Researcher: The target is a cupin domain-containing (S)-ureidoglycine aminohydrolase from Burkholderiales.

Target sequence: MYCGVWRCEPGHWRIAFGPHEHELFTVLTGRCRVHAASGGWQEAGPGEALYLPPGFEGSFEVLEALTKTYAIVDRG

Starting antibody Fv, numbered sequentially along each chain: VH: EVKLEESGAELVRPGASVTLSCAASGYTFTDYAIHWVKQPPVGGLEWIGTLRPFYDRTAYNQNFKGRATLTADKSSSTAYMELRSLTSEDSAVYYCTRDEVKRAGGIYENGLDYWGQGTSVTVSS VL: DIQMTQSPSSLSASLGGKVTITCQSSQDVNKFLGWYQHKPGKGPRLLIHYANILQPDIPSRFSGSGSGRDYSFSISNLEPEDTATYYCLQDFIYPWTFGAGTKLELK

A model of the two together, with the target as the first chain:
Amino acid sequence: MYCGVWRCEPGHWRIAFGPHEHELFTVLTGRCRVHAASGGWQEAGPGEALYLPPGFEGSFEVLEALTKTYAIVDRG
Amino acid sequence: EVKLEESGAELVRPGASVTLSCAASGYTFTDYAIHWVKQPPVGGLEWIGTLRPFYDRTAYNQNFKGRATLTADKSSSTAYMELRSLTSEDSAVYYCTRDEVKRAGGIYENGLDYWGQGTSVTVSS
Amino acid sequence: DIQMTQSPSSLSASLGGKVTITCQSSQDVNKFLGWYQHKPGKGPRLLIHYANILQPDIPSRFSGSGSGRDYSFSISNLEPEDTATYYCLQDFIYPWTFGAGTKLELK
């Protein structure tokens, strides 16, 4: 399991999770969107959390400079 | 040097199946997804689907779902595409190509950066 | 599915000149847009990814720009070897989709 605080300036890139990888994160500052490769997205701002399930495939968009706390589980 | 070597030309009858291969070398096979692309005799390029060898995960263009199967053999660093129930509309050149795959927290920065030479499939009665 | 409208379908241009090719997507593709060169008998060649990032070993006379739904690709100082068909590809949402292509001939 990997935990920490992550900071990133605005940007957008693809992400792909393995069958045993997943992440829960909470936004401290800034704003992001997580887009599914199948279409659709969810957005998170300060105090909001998102869960990225095993096998998730899509992209991560930082709309406003982001600070998040995260926990990533990887069993593979 | 990165290389994707595709199997040789195929001449097949309607209703048959064909399996095309794509042998990868010069890089860590499981770090990249393999994508397959169709080029018909007239018209442009069409994406068929992708396979992530590390996870054996696939996604397909709906136009090929149920007829195309993407697999890989990690020990030989070779990807395969089976096409079933062939018709004359399947006559085309088929390319394999690679795309960098990152795990959680990674960054994709490359597109389809290396391509095979293409495999010609001719479906004739 | 995201439709990619690529213009023009064909071009003739003079050596040393400049051409511009465009792609418009039916939905925002967020700069997940690559430009590919395709010559007969060979696999396509990636020139530009993420709308404007030039691949290693590709000359700087190739360039890309755009965001949202509207993307452009330019070749300056045209050379004879630039004769090819050029494709855009959106690699944002499955199925990934190509533009119809632009056939470039040098005169």

Modeller: All structures and binding changes here are computed predictions, not laboratory measurements.

Researcher: What does heavy-chain R103S/A104V do?

Modeller: Predicted binding stays about level, so the starting sequence remains the working design. In CDR-H3, R103 forms salt bridges with target E21 and D74, whereas serine only grazes A16 and E21. Valine at 104 rests on target F17, as alanine does. Those salt bridges appear dispensable, unless the valine offsets their loss.

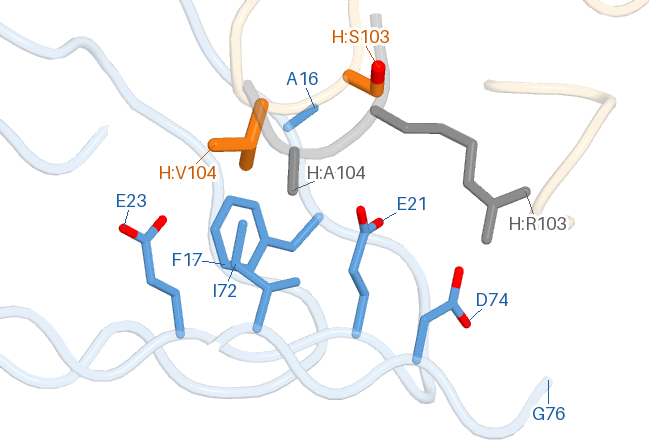
Heavy-chain R103S/A104V near target F17, E21 and D74, with old side chains gray, new ones orange and target residues blue. Only one of the repeated predictions is pictured each time, with dashes for its possible hydrogen bonds; the text follows the consensus of the predictions, so the two can differ.

Researcher: And heavy-chain Y108P with light-chain F32Y?

Modeller: The pair is predicted to weaken binding and is dropped. Proline gives up Y108's packing against target R14. In CDR-L1, F32 touches target H12, W13, R14 and S59, but tyrosine keeps only H12 and R14. Heavy-chain G106 also loses its backbone hydrogen bond to target W13, and R103 its salt bridge to D74. Proline may distort the loop, or the added hydroxyl may fit poorly; this mutant cannot separate the two.

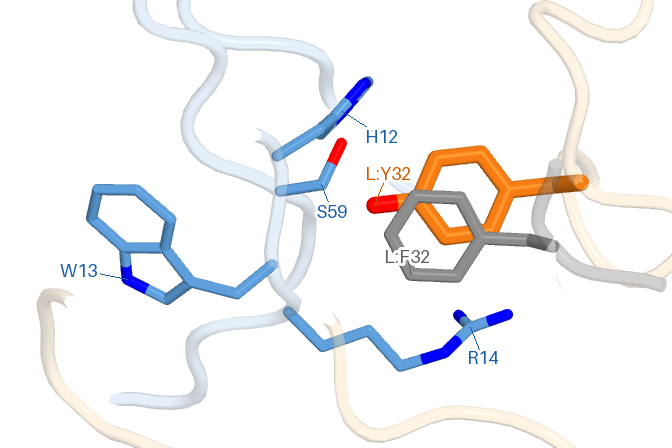
Light-chain F32Y beside target H12, W13, R14 and S59.

Researcher: How about heavy-chain A104R alone?

Modeller: It is predicted to strengthen binding, and this mutant becomes the working design. Alanine sits against target F17, while arginine brushes Y2, A16, F17, E21 and I72. A long, positive side chain could suit the neighborhood of acidic E21, but such light contacts do not clearly explain the gain.

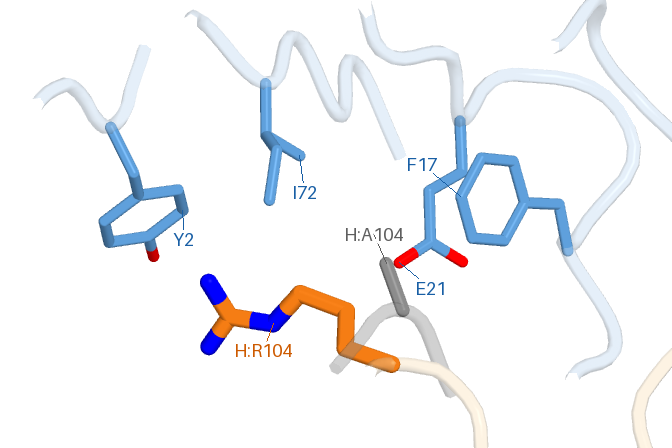
Heavy-chain A104R with target Y2, F17, E21 and I72.

Researcher: What happens with heavy-chain I107P?

Modeller: Binding is predicted to weaken, so isoleucine stays. It lies against the indole of target W13, which proline hardly reaches. Light-chain D91 also loses its backbone hydrogen bond with target R14. Heavy-chain V101 and R103 pick up contacts with target A16 and I72, apparently too little to compensate. Position 107 probably needs hydrophobic reach, a less constrained backbone, or both.

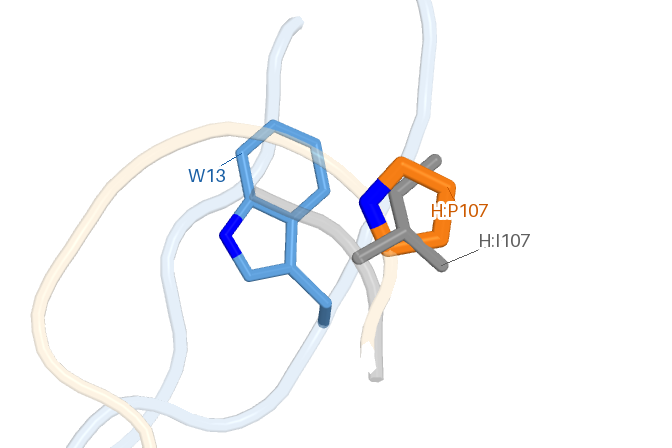
Heavy-chain I107P next to target W13.

Researcher: What about heavy-chain Y55Q/Y108Q?

Modeller: Predicted binding is essentially unchanged, and neither edit is kept. In CDR-H2, Y55 covers target G18 and P19, while glutamine merely skims that loop. Q108 has no lasting contact to replace tyrosine's with target R14. Neither ring seems essential in this design, which suggests that losing the Y108 ring is not enough to explain the Y108P/F32Y result.

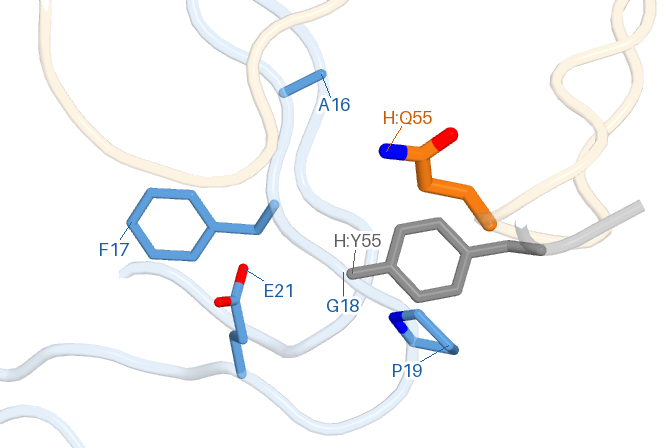
Heavy-chain Y55Q near target A16, F17, G18, P19 and E21.

Researcher: And heavy-chain R103Y/G106Y?

Modeller: This makes little difference to predicted binding, and the working design stands. Position 103 trades a salt bridge with target E21 for aromatic packing on F17. G106 only just touches target W13 and R14, and tyrosine there finds no stable partner. Again, the charge at 103 looks replaceable.

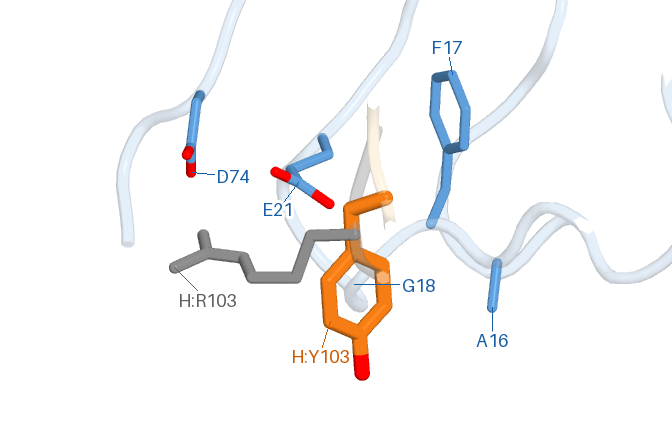
Heavy-chain R103Y among target A16, F17, G18, E21 and D74.

Researcher: What comes of heavy-chain Y108N with light-chain Y94R?

Modeller: Binding is predicted to hold roughly steady, so both edits are left behind. N108 lets go of target R14 and lies loosely by G11 and H12. In CDR-L3, Y94 packs against target A37 and shares a backbone hydrogen bond with it. Arginine loses both but forms a salt bridge with target E57, plausibly an even exchange.

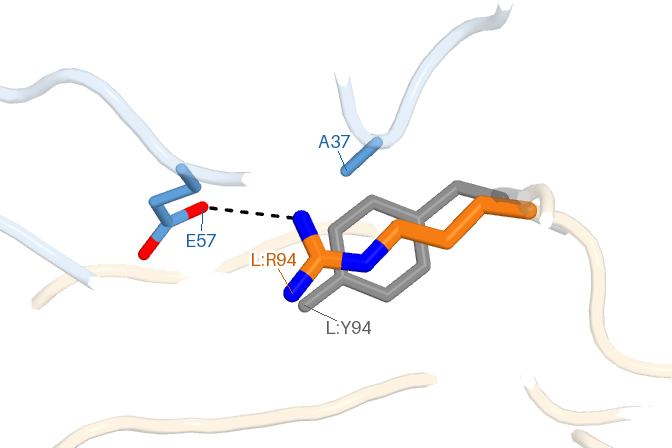
Light-chain Y94R with target A37 and E57.

Researcher: What does light-chain F32H do?

Modeller: It is predicted to weaken binding sharply and is rejected. Phenylalanine lies across target H12, W13, R14 and S59. The histidine mutant cannot be placed reliably on the target, so its contacts are unknown. I infer that this patch prefers a nonpolar ring to a smaller, more polar one.

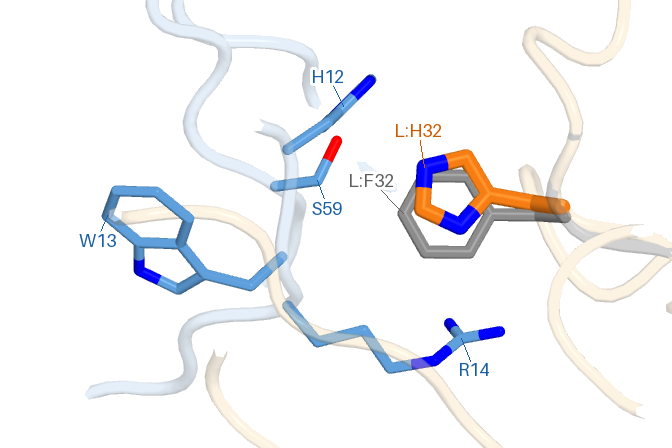
Light-chain F32H laid onto the earlier design's pose, beside target H12, W13, R14 and S59.

Researcher: And light-chain F92L?

Modeller: Predicted binding becomes much weaker, so F92 is retained. Its ring, in CDR-L3, rests against target H35, and with leucine no trustworthy arrangement of the complex emerges. Leucine is also hydrophobic, so the size or flat face of phenylalanine may be what counts against the histidine ring.

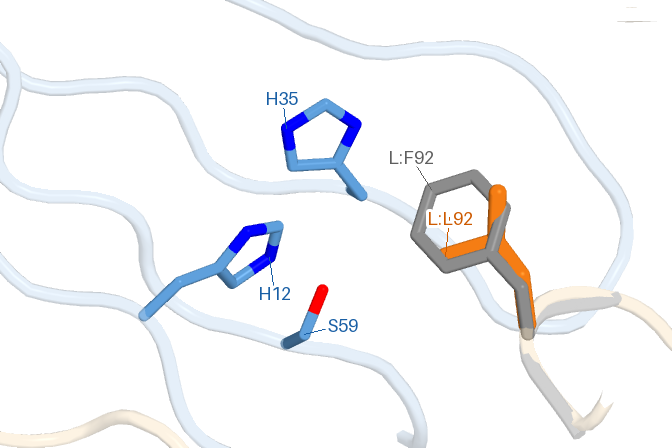
Light-chain F92L laid onto the earlier design's pose, near target H12, H35 and S59.

Researcher: How does heavy-chain G105V with light-chain Y50D fare?

Modeller: Together they are predicted to weaken binding, and neither is adopted. G105 grazes target W13, whereas valine packs against I15. Position 50 in CDR-L2 touches target H12 only lightly with either residue, and light-chain K31 gains contact with H12. The contacts do not account for the decline. Valine might strain a loop that relies on glycine, or aspartate might be unfavorable.

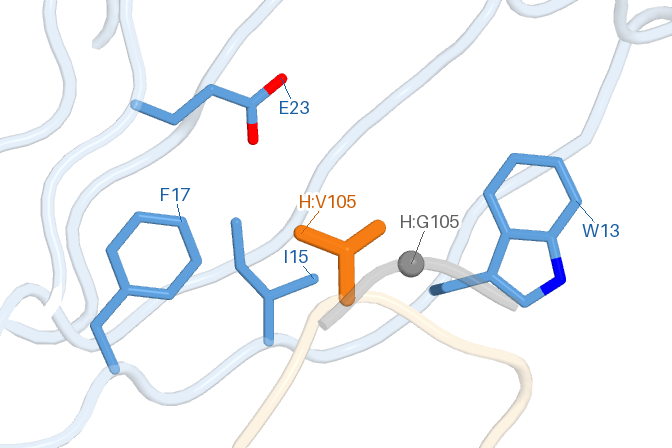
Heavy-chain G105V with target W13, I15, F17 and E23.

Researcher: What about heavy-chain E109T with light-chain N30F?

Modeller: This mutant is predicted to strengthen binding greatly and becomes the working design. In CDR-L1, N30 contacts target H12, while phenylalanine spans both H12 and H35. In CDR-H3, E109 has no consistent partner, and threonine just reaches target W13. An aromatic ring against two histidines is an appealing explanation, but threonine could also reshape its loop, so the credit belongs to the pair.

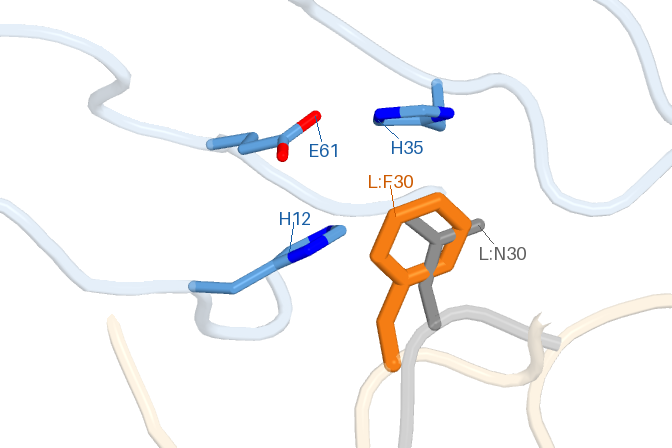
Light-chain N30F near target H12, H35 and E61.

Researcher: And light-chain D91N/Y94L?

Modeller: A large weakening of binding is predicted, so both are discarded. D91, in CDR-L3, holds target R14 through a salt bridge, a backbone hydrogen bond and packing; neutral asparagine scarcely touches it. L94 keeps the backbone bond to target A37 but loses the packing. Light-chain F30 gains contact with target E61. Since Y94R is tolerated in an earlier mutant, I suspect the lost charge at 91, though that edit is not isolated.

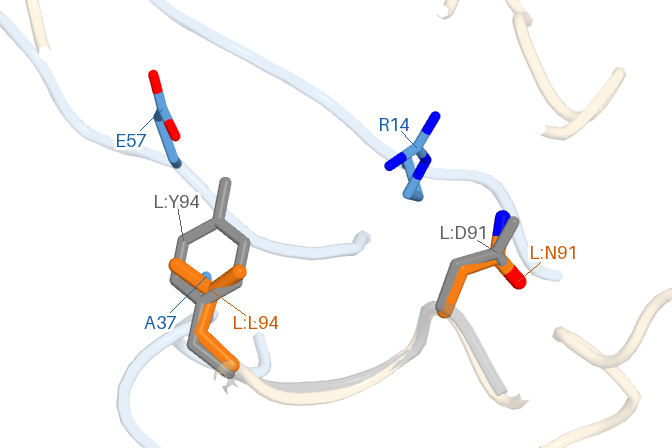
Light-chain D91N/Y94L with target R14, A37 and E57.

Researcher: What does heavy-chain F54D/I107M do?

Modeller: The pair is predicted to strengthen binding, and both edits join the working design. In CDR-H2, aspartate gives up F54's packing on target P19. Isoleucine at 107 contacts target W13 and I15, whereas the longer, flexible methionine lies against W6 and W13. Heavy-chain R104 gains a backbone hydrogen bond with target A16, while Y55 settles on P54 and R103 on F17. Methionine suits tryptophan rings, but either edit could drive this broader adjustment.

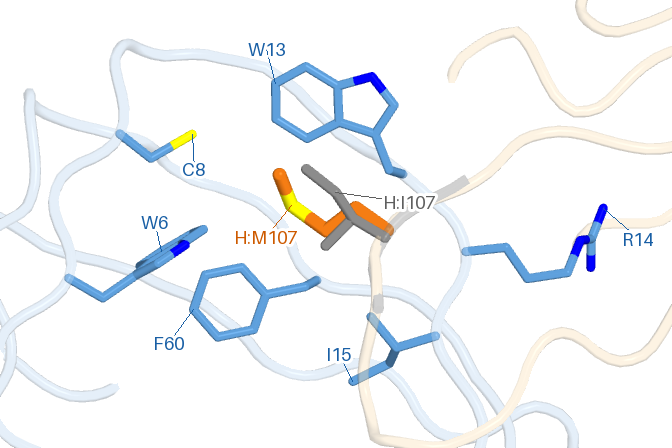
Heavy-chain I107M among target W6, C8, W13, R14, I15 and F60.

Researcher: How about heavy-chain R57W with light-chain F32S?

Modeller: They are predicted to weaken binding, and the working design stays as it is. Position 57 in CDR-H2 makes only glancing contact with either residue. Serine at 32 abandons phenylalanine's broad footprint and just brushes target H12. Light-chain D91 loses its salt bridge and hydrogen bond with target R14, which pairs with heavy-chain D99 instead, and D99 also comes close to the like-charged target E57. Given F32H, the missing ring is the likelier cause.

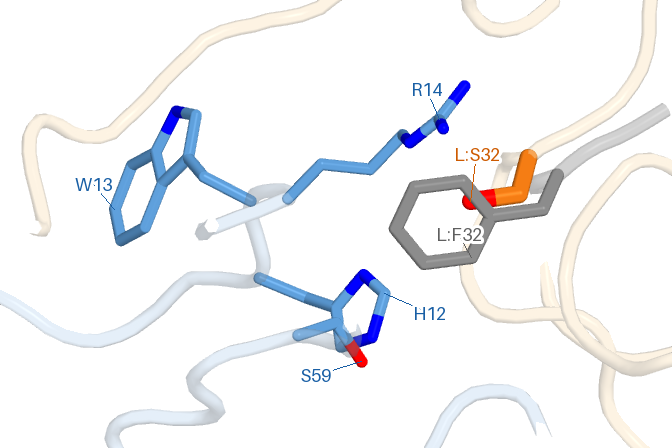
Light-chain F32S beside target H12, W13, R14 and S59.

Researcher: And heavy-chain R104I with light-chain F30N?

Modeller: Predicted binding weakens severely, so R104 and F30 remain. By now R104 makes backbone hydrogen bonds with target A16 and E21 and packs against E21, while F30 covers target H12 and H35. Neither replacement holds a steady contact. Heavy-chain R103 leaves target F17 and G18 for a salt bridge with E21. Two contact sites go at once, so their shares of the loss are unclear.

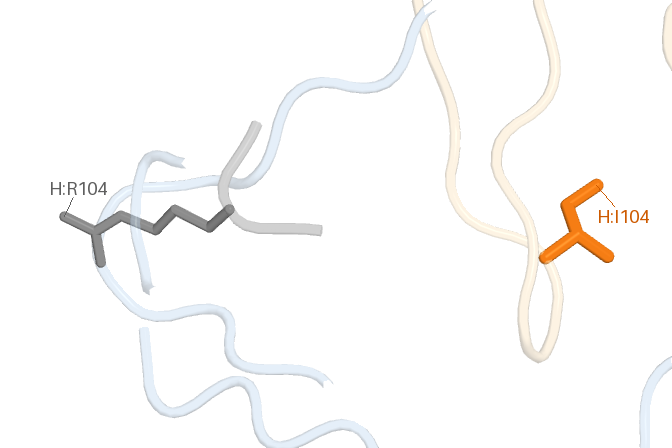
Heavy-chain R104I, with the old binder laid onto the new pose and no target residue close enough to be drawn.

Researcher: What happens with heavy-chain T109G?

Modeller: It is predicted to weaken binding substantially, and threonine is kept. Threonine only grazes target W13, and glycine only grazes R14, so direct contact explains little. Elsewhere, heavy-chain Y55 loses its hold on target P54, and R103 on F17. New salt bridges, from heavy-chain D99 to target R14 and from R104 to E21, do not rescue it. Threonine probably helps hold CDR-H3 in a shape that flexible glycine cannot maintain.

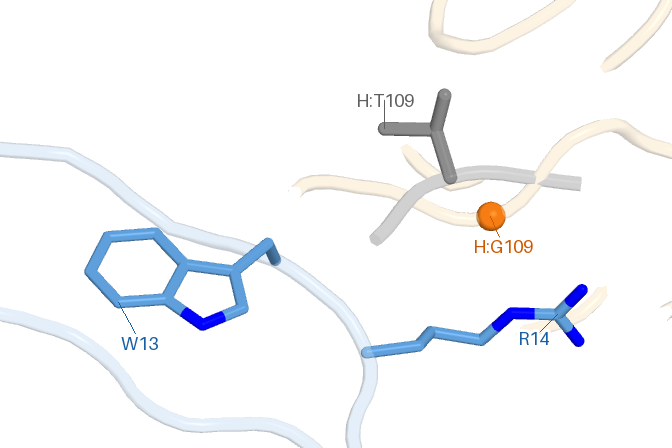
Heavy-chain T109G near target W13 and R14.

Researcher: Which design is best overall?

Modeller: The one with heavy-chain F54D/A104R/I107M/E109T and light-chain N30F. It is predicted to bind far more strongly than the start, with a confidently modelled interface.

Final sequence: VH: EVKLEESGAELVRPGASVTLSCAASGYTFTDYAIHWVKQPPVGGLEWIGTLRPDYDRTAYNQNFKGRATLTADKSSSTAYMELRSLTSEDSAVYYCTRDEVKRRGGMYTNGLDYWGQGTSVTVSS VL: DIQMTQSPSSLSASLGGKVTITCQSSQDVFKFLGWYQHKPGKGPRLLIHYANILQPDIPSRFSGSGSGRDYSFSISNLEPEDTATYYCLQDFIYPWTFGAGTKLELK

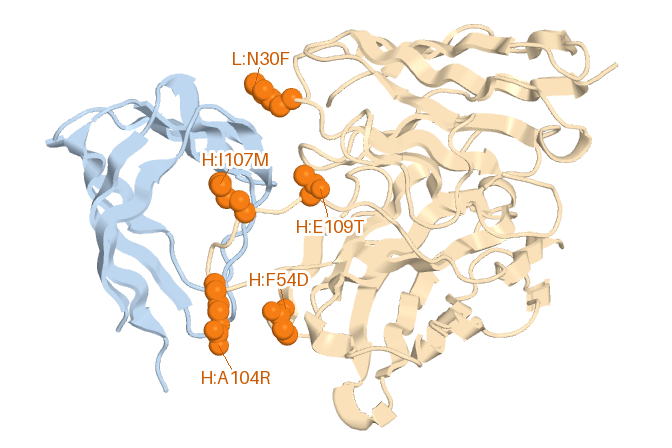
The whole final complex, with the target pale blue, the binder pale orange and side chains that differ from the start as orange spheres.

Researcher: So what does this target want from a binder?

Modeller: The predictions favor a binder built around the target's H12–R14 strand and neighboring H35. On the light-chain side, that means phenylalanines at 32 and 92, probably another at 30, and an acidic residue at 91 facing target R14.

On the heavy-chain side, they favor arginine at 104 near target E21, a long hydrophobic side chain at 107 against W6 and W13, and threonine at 109, apparently for loop shape. Backbone hydrogen bonds from heavy-chain 104, 105 and 108 tie the loop to target A16 and R14. Heavy-chain 55, 103 and 108 and light-chain 94 accept some substitutions, at least in earlier designs.

The predictions argue against smaller or more polar replacements for the light-chain phenylalanines, proline at heavy-chain 107, glycine at 109 and, less certainly, neutralizing light-chain D91. They also suggest that extra salt bridges are a poor substitute for close packing and a well-shaped loop.